A proline set within a helix marks this site on the NadR/Ttd14 AAA domain-containing protein from Pseudomonadota. Beside it lie a loop and a second helical surface bearing both acidic and basic side chains. The binder is a 64-residue miniprotein with an N-terminal loop and two helices.

Target sequence: MAGGDDCLLKKKRSIAMNGRVVISGCSGGGKSTLLTELKTRGHTVVEEPGRRIIAEETARGGTALPWVNLAAFLHRAIELALSDHAAATALDGWVFFDRGLIDAASALEALTGEPVLRPLSATHRYHPKMFLAPPWPEIYVTDVDRKHGFDIAVAEYERLAKTYPALGYEMLPLPKTAVAARADFVLSSLIT

Starting binder sequence: MKSEFKFPKGVSPEDIENTAKVLKKLIKFNKKELKKSKGNPEIRKELKERIQRLAEMLKELFKQ

Structure prediction before any mutation:
């Protein structure tokens, strides 16, 4: 427990780390709040490709939106995730990705039937541990339109929970706890 | 940030070939979107830049 142990842990993280850590999961499971907490603690966070695309298309009147042209949206998400993955090579420490290439490629493959996921995943690796926000009924915002959205969130979680391990990742479900404890869970799991 | 992208070492020849096929399909899709985007210069510029980045990735894939 001496200072030498603390120094050794820092060196092990620096030496062994593929620092690109994916946090994914269903909508409404508290993922955004967790990523904000990690950023407040000083870690680099890469914003979700889909959110960035929606904001840009909405601002410029574009049509690459999931409800207008899903294929165009997903192709753009893959390109953006590829760019984000490459850009993180130059960064020190952990870089937390709010979703990533696997999420977008899995969705495009499901839409088109074209086998894009395995090749892109093999050539663009993230940290072996990744985190998945489970469906969380107690915090899921409910209104008439969102009742059916929770079932969709459960299905998305279940698909991702199969997809990431099939590509060689250790998937760790996020605990259903306060955001500070979630962030502690993520950081402690990365040093174990 | 470095602008240089490199693929991980030890990627199998099959994975390289399949990744190249995927990148070519992504380029083809974006070229089709470019043809549809007449009248929106901002979107056209972005599509051209996206195609260029994908083409650069394709070139780098074979430098392993």
């Amino acid at each position: 427990m001496a200072g030498g142990d603390d120094c050794l842990l820092k060196k092990k993280r620096s030496i062994a780390m593929n620092g690109r850590v994916v946090i994914s999961g269903c909508s409404g499971g508290g993922k955004s709040t967790l990523l904000t907490e990690l950023k407040t603690r000083g870690h680099t966070v890469v914003e979700e490709p889909g959110r960035r695309i929606i904001a840009e298309e909405t601002a410029r009147g574009g049509t690459a939106l999931p409800w207008v042209n899903l294929a165009a949206f997903l192709h753009r998400a893959i390109e953006l995730a590829l760019s984000d993955h490459a850009a993180a090579t130059a960064l020190d420490g952990w870089v937390f990705f709010d979703r990533g290439l696997i999420d977008a490629a899995s969705a495009l493959e499901a839409l088109t039937g074209e086998p894009v996921l395995r090749p892109l995943s093999a050539t663009h690796r993230y940290h072996p541990k990744m985190f998945l926000a489970p469906p969380w009924p107690e915090i899921y915002v409910t209104d008439v339109d969102r009742k059916h959205g929770f079932d969709i969130a459960v299905a998305e979680y279940e698909r991702l929970a199969k997809t990431y391990p099939a590509l060689g990742y250790e998937m760790l479900p996020l605990p259903k706890t306060a955001v500070a404890a979630r962030a502690d869970f993520v950081l402690s799991s990365l040093i174990t | 940030m470095k602008s240089e992208f490199k693929f991980p070492k030890g990627v199998s020849p099959e994975d390289i070939e399949n990744t190249a096929k995927v990148l070519k399909k992504l380029i083809k899709f974006n070229k089709k979107e470019l043809k549809k985007s007449k009248g929106n210069p901002e979107i056209r510029k972005e599509l051209k830049e996206r195609i260029q980045r994908l083409a650069e990735m394709l070139k780098e894939l074979f430098k392993q």

All structures and outcomes here come from computed predictions of the interface, and no affinity is measured.

At the outset, the binder's first helix lies against the target's Pro119, Ala122 and Thr123 and reaches as far as His75. Its second helix faces the target's Arg60, Arg76, Glu79 and Leu82. Every mutation is in the binder, and each variant is compared with the parent sequence, meaning the best design up to that point.

The first variant has phenylalanine in place of Glu4 and serine in place of Lys6, two loop residues without lasting target contacts. Predicted affinity increases, and both mutations enter the parent sequence. Phe4 makes a backbone hydrogen bond to the target's His124. Ser6 hydrogen-bonds to the target's Asn18, pairs backbone to backbone with Thr123 and Arg125, and rests against Arg125. A small, neutral side chain may let the two chains approach closely where lysine would bring positive charge near an arginine, although the mutations are not tested separately.

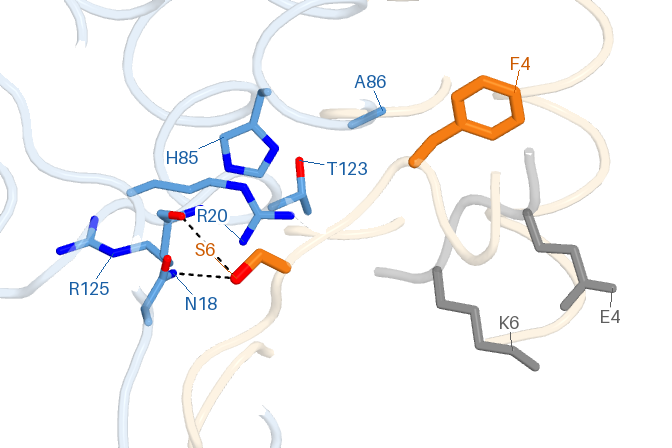
Ser6 and Phe4 near the target's Asn18, Thr123 and Arg125, with the old binder laid onto the new pose; old side chains are gray, new ones orange and target residues blue. In every panel, a dashed line is a polar contact in that particular model; a bond that most other predictions lack is treated as absent in the text.

Next come arginine in place of Ser3, histidine in place of Phe5 and glutamine in place of Thr19. On the target, Ser3 grazes Ala86 and Thr89, Phe5 lies against Thr123 and His124, and Thr19, in the first helix, hydrogen-bonds to Thr123 and the Pro119 backbone. The modelled interface deteriorates. Arg3 and His5 find no regular partner, while Gln19 keeps the bond to Thr123 and reaches the target's Leu120 backbone. The binder shifts and Ser6 loses its backbone pairing, which may account for the decline.

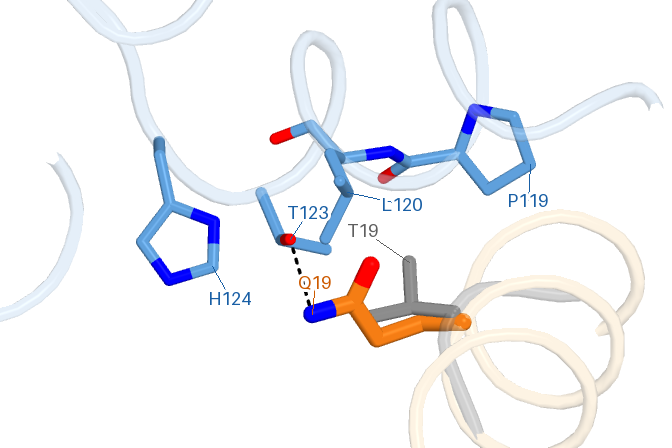
Glutamine in place of Thr19, with the target's Pro119, Leu120, Thr123 and His124.

Another variant combines leucine in place of Glu33, tyrosine in place of Glu42 and methionine in place of Leu54. These helical residues only brush the target's Ala72, Arg60 and Leu82, respectively. Predicted affinity decreases sharply. The binder adopts a different pose, with Leu33 and Tyr42 making no consistent contact and Met54 just reaching the target's Glu79. The slight original contacts do not explain so large a change.

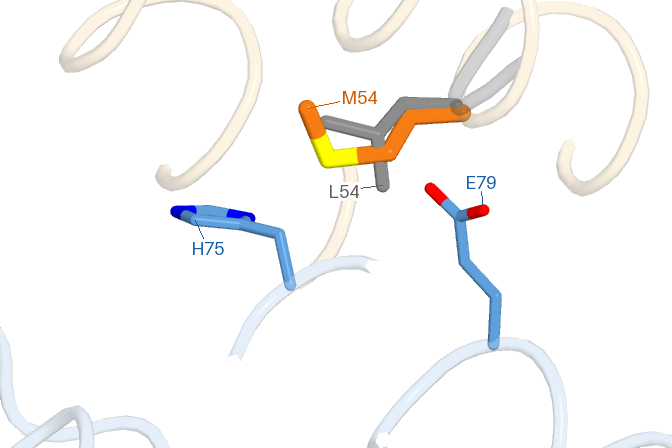
Methionine in place of Leu54 near the target's His75 and Glu79, with the old binder laid onto the new pose.

Leucine in place of Glu33 is then tried with asparagine in place of Asp15 and valine in place of the binder's Asn18. In the parent, these three sit against the target's Ala72 (lightly), Ala122 and Pro119. The modelled interface deteriorates greatly. The pose again differs, with Asn15 and Val18 both against the target's Thr123 and Val18 still touching Pro119. Leu33 is common to both displaced variants, which makes it a suspect without establishing it as the cause.

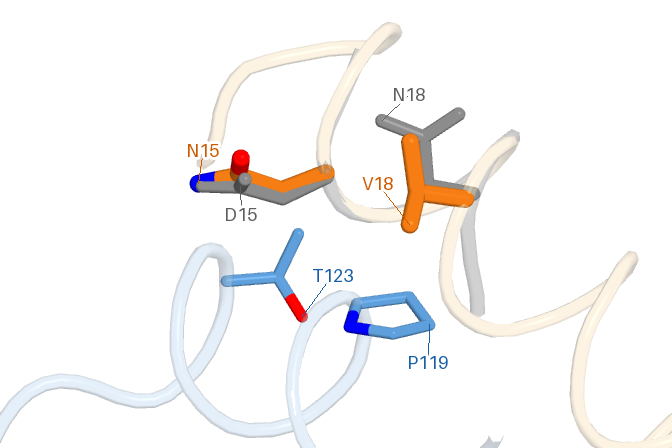
Asn15 and Val18 beside the target's Pro119 and Thr123, with the old binder laid onto the new pose.

Lysine in place of Ser6 is paired with lysine in place of Arg50. Ser6 holds the target's Asn18, Thr123 and Arg125, while Arg50, in the second helix, lies against the target's Arg76 and Glu79. A large decrease in predicted affinity follows. Lys50 forms a salt bridge with Glu79, but Lys6 retains only a glancing contact with Thr123. The lost hydrogen bonds of the loop are the likelier cause.

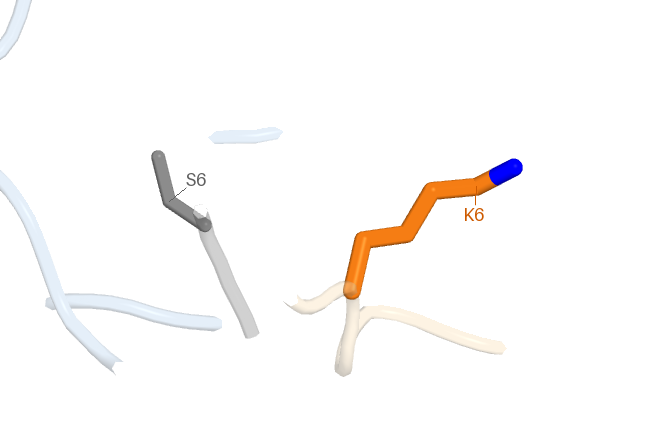
Lysine in place of Ser6, with the old binder laid onto the new pose and no target residue near enough to be drawn.

Glycine in place of Pro8 alters a loop residue that rests on the target's Arg125. Predicted affinity is essentially unchanged, and the parent is retained. Gly8 pairs with the backbone of the target's Ala122, plausibly using the amide hydrogen that proline lacks, and the binder's Val11 settles against the same alanine. Ser6 loses one bond to the Arg125 backbone, so gains and losses may cancel.

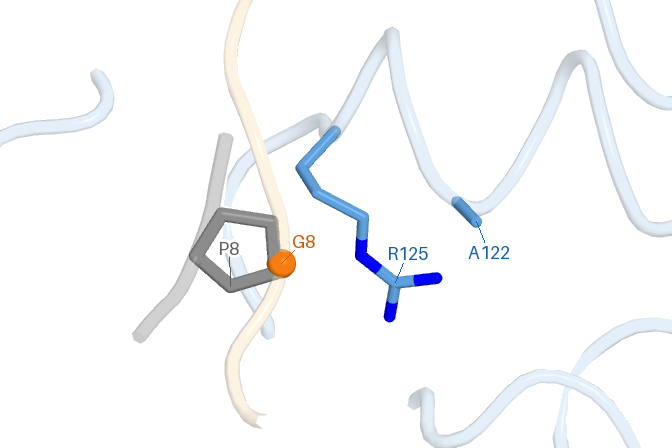
Glycine in place of Pro8, with the target's Ala122 and Arg125.

The following variant carries histidine in place of Ser6, the residue paired with the target's Thr123 and Arg125, and asparagine in place of Ile43, which skims the target's Arg60 from the second helix. The modelled interface deteriorates. His6 brushes the target's Arg20, His85 and the stretch from Thr123 to Arg125 without reproducing the hydrogen bonds, and Asn43 has no stable partner. As with lysine, the side chain at position 6 seems too large for close backbone pairing.

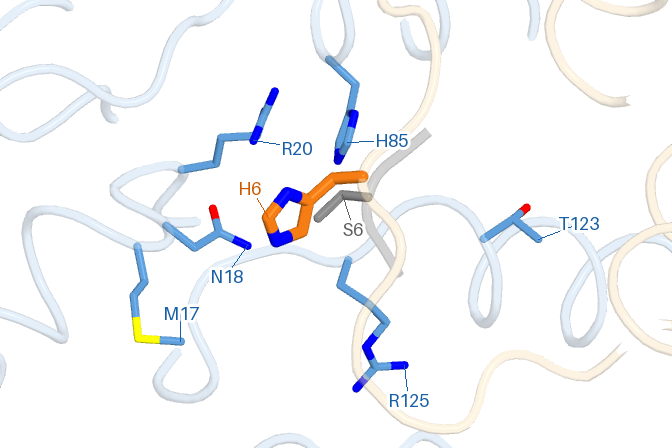
Histidine in place of Ser6, with the target's Asn18, Arg20, His85, Thr123 and Arg125.

Isoleucine in place of Phe7, threonine in place of Ile16 and glutamate in place of Arg50 are introduced together. Phe7 packs against the target's Thr123, Ile16 just reaches it, and Arg50 lies across the target's Arg76 and Glu79. Here predicted affinity decreases. Ile7 and Thr16 lose contact, Glu50 brings negative charge up to Glu79, and Ser6 is no longer paired with the target backbone. Either the loosened loop or the repulsion could be responsible.

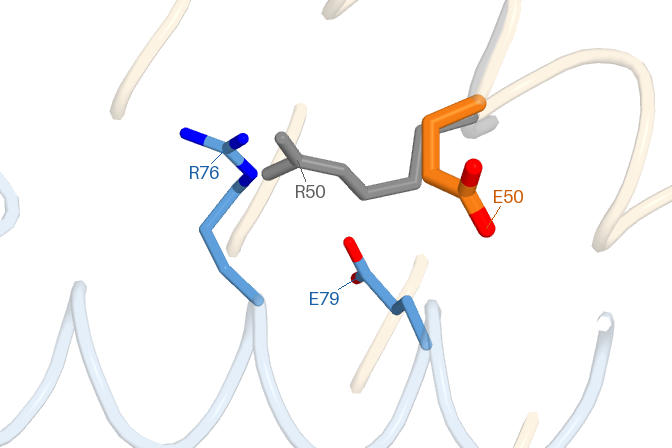
Glutamate in place of Arg50, with the target's Arg76 and Glu79.

Within the first helix, glutamine in place of the binder's Asn18 accompanies isoleucine in place of Leu26. The asparagine rests on the target's Pro119, and the leucine lightly touches the target's His75, Ile78 and Leu82. The modelled interface deteriorates. Gln18 stays on Pro119 and Ile26 packs against His75, while Ser6 loses its bond to the target's Asn18. These small changes offer no clear explanation.

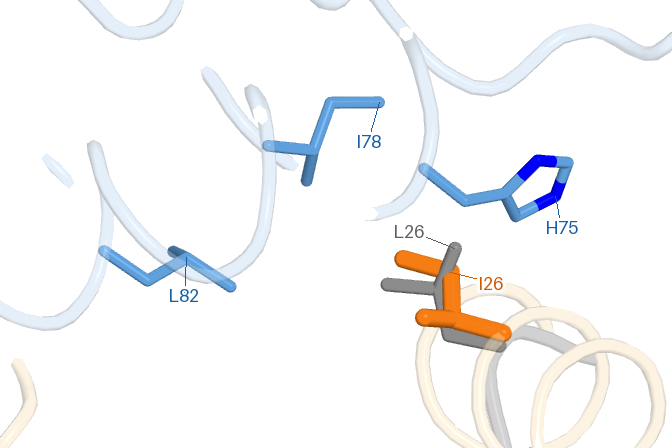
Isoleucine in place of Leu26, with the target's His75, Ile78 and Leu82.

Arginine in place of Glu46 reverses a charge in the second helix, where the glutamate forms salt bridges with the target's Arg60 and Arg76 while lying near its Glu56. Predicted affinity decreases. Arg46 bridges to Glu56 but gives up both arginine partners and now sits close to the like charge of Arg60. This single mutation suggests that the patch is, on balance, better matched by an acid.

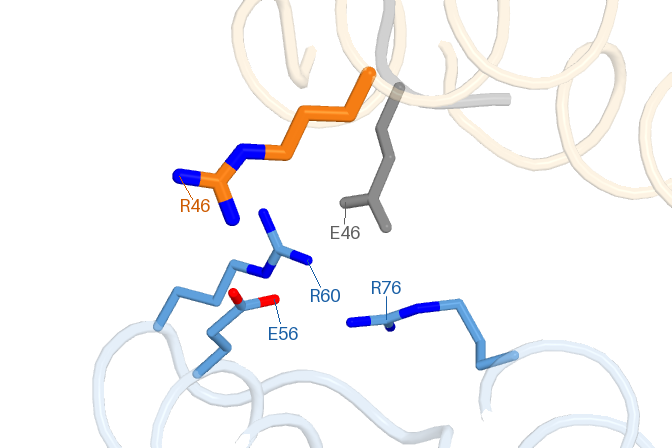
Arginine in place of Glu46, with the target's Glu56, Arg60 and Arg76.

Glycine in place of Pro8 returns, with aspartate in place of Asn30 and leucine in place of Phe62. Pro8 rests on the target's Arg125, whereas the two helical residues have no regular target contact. The modelled interface improves, and all three mutations pass into the parent sequence. Gly8 again pairs with the target's Ala122, and Leu26 packs against the target's His75. Asp30, however, lies near the like charge of the target's Glu79, and Leu62 touches nothing. Since glycine alone is neutral, the gain presumably involves the other mutations, though their own contacts do not explain it.

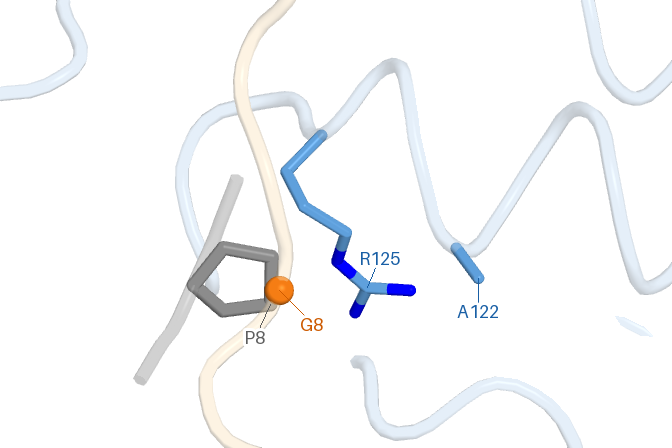
Glycine in place of Pro8, beside the target's Ala122 and Arg125.

Isoleucine in place of Leu23 and lysine in place of Leu26 change adjacent turns of the first helix. Leu23 grazes the target's Leu82, and Leu26 lies against the target's His75. Predicted affinity decreases steeply. No reliable binding pose emerges, so new contacts cannot be assigned. A charge may be poorly tolerated on this partly nonpolar surface, but Ile23 could also contribute.

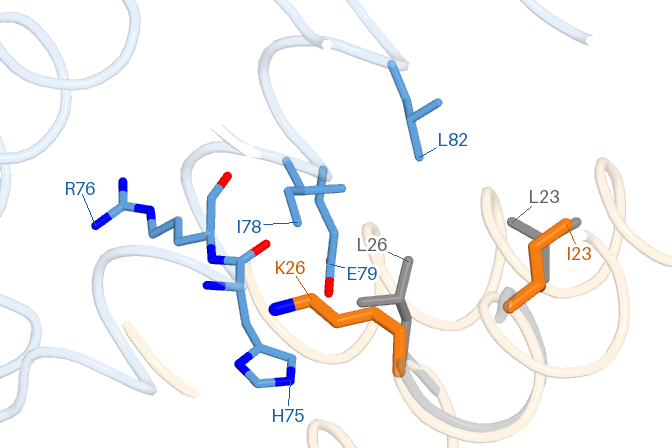
Lys26 and Ile23 near the target's His75, Ile78, Glu79 and Leu82, with the variant laid onto the earlier design's pose.

Tyrosine in place of Glu33 is tested alone, at a position in the first helix that only just meets the target's Ala72. The modelled interface neither improves nor deteriorates appreciably, and the parent stands. Tyr33 hydrogen-bonds to the target's Thr63, apparently too peripheral a contact to matter. The glutamate itself is thus dispensable, whatever the effect of leucine here.

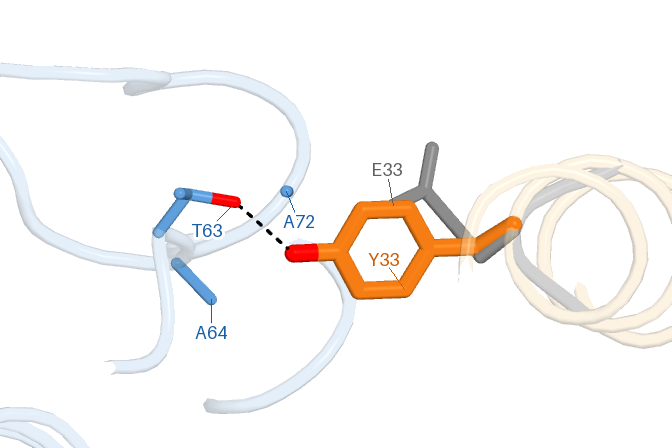
Tyrosine in place of Glu33, with the target's Thr63, Ala64 and Ala72.

A further variant has methionine in place of both Phe7 and Leu26, which pack against the target's Thr123 and His75, respectively. Predicted affinity stays about level, and neither mutation is kept. Met7 preserves the Thr123 contact and Met26 moves onto the target's Ile78 and Glu79, while Thr19 loses its hydrogen bond to Thr123. Both positions appear to accept a flexible nonpolar substitute.

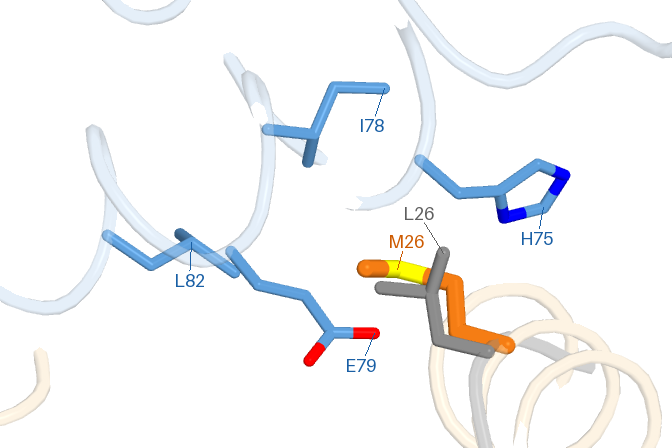
Methionine in place of Leu26, with the target's His75, Ile78, Glu79 and Leu82.

Aspartate in place of Ser6 is combined with methionine in place of Phe29 and lysine in place of Met57. Ser6 pairs with the target backbone from Thr123 to Arg125, Phe29 covers the target's Ala72 and His75, and Met57 rests on the target's Leu82. The modelled interface deteriorates severely, leaving no dependable pose. Aspartate may disrupt the close loop pairing, and lysine puts a charge at a nonpolar contact, but the effects cannot be separated.

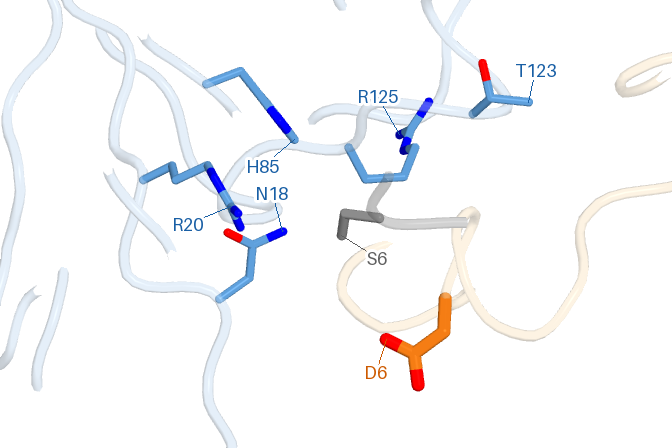
Aspartate in place of Ser6 near the target's Asn18, Thr123 and Arg125, with the variant laid onto the earlier design's pose.

Methionine in place of Phe29 is next made by itself, removing the ring that lies on the target's Ala72 and His75. Predicted affinity increases, and the mutation joins the parent sequence. Met29 keeps the His75 contact, while Phe4 gains packing against the target's Ala86 and Arg50 against the target's Glu79. The more flexible side chain may let the whole binder seat better. The result also points to Asp6 or Lys57 as the source of the preceding loss.

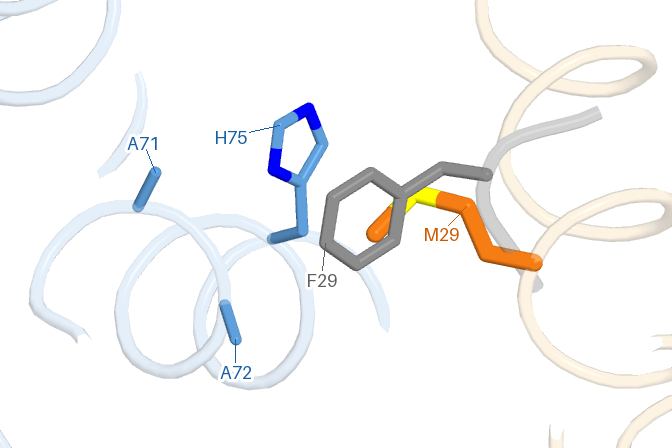
Methionine in place of Phe29, with the target's Ala71, Ala72 and His75.

Glutamate in place of Leu26 changes a residue now packed against the target's His75 and Glu79. Predicted affinity decreases drastically, and the binder has no well-defined pose. The acid would probably be partly buried next to Glu79 and close to the binder's own Asp30. Together with the lysine variant, this suggests that the position suits neither charge.

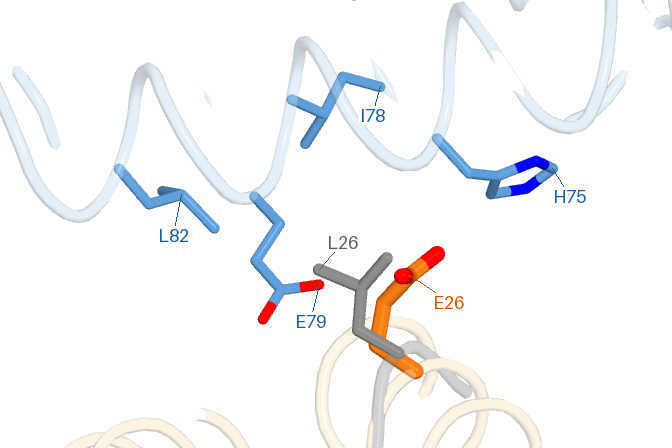
Glutamate in place of Leu26 near the target's His75, Ile78, Glu79 and Leu82, with the variant laid onto the earlier design's pose.

The best design overall carries Phe4, Ser6, Gly8, Met29, Asp30 and Leu62. Its predicted affinity is far above that of the starting binder, and its interface is modelled with confidence.

Final binder sequence: MKSFFSFGKGVSPEDIENTAKVLKKLIKMDKKELKKSKGNPEIRKELKERIQRLAEMLKELLKQ

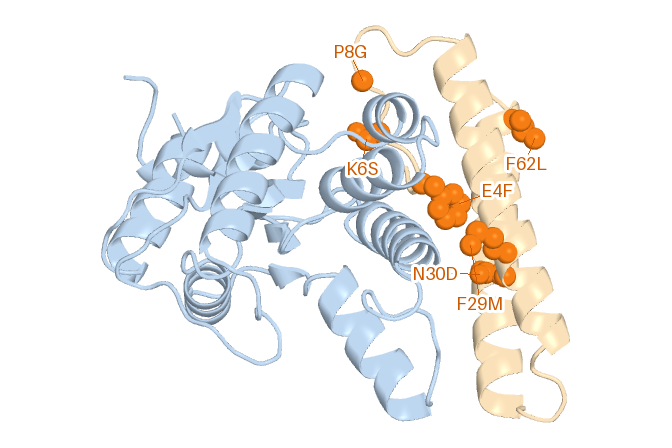
The final complex, with the target in pale blue, the binder in pale orange and side chains that differ from the start as orange spheres.

For this target, the predictions favor a binder loop that pairs backbone to backbone with the target from Ala122 to Arg125. Serine suits binder position 6, where it also bonds to the target's Asn18, and every variant with lysine, histidine or aspartate there fares worse. Around it, the favored loop has phenylalanines at 4 and 5, phenylalanine or methionine at 7, and glycine at 8, which brings no gain alone.

Along the helices, the favored binder keeps Thr19 hydrogen-bonded to the target's Pro119 backbone and Thr123. It presents nonpolar side chains to the target's His75 and Leu82, with leucine or methionine at 26, methionine in preference to phenylalanine at 29, and methionine at 57. Glu46 faces the target's Arg60 and Arg76, and Arg50 bridges to the target's Glu79. The predictions argue most directly against an acid at 26 and charge reversal at 46, and, less directly, against lysine at 26 or any change that loosens the loop pairing.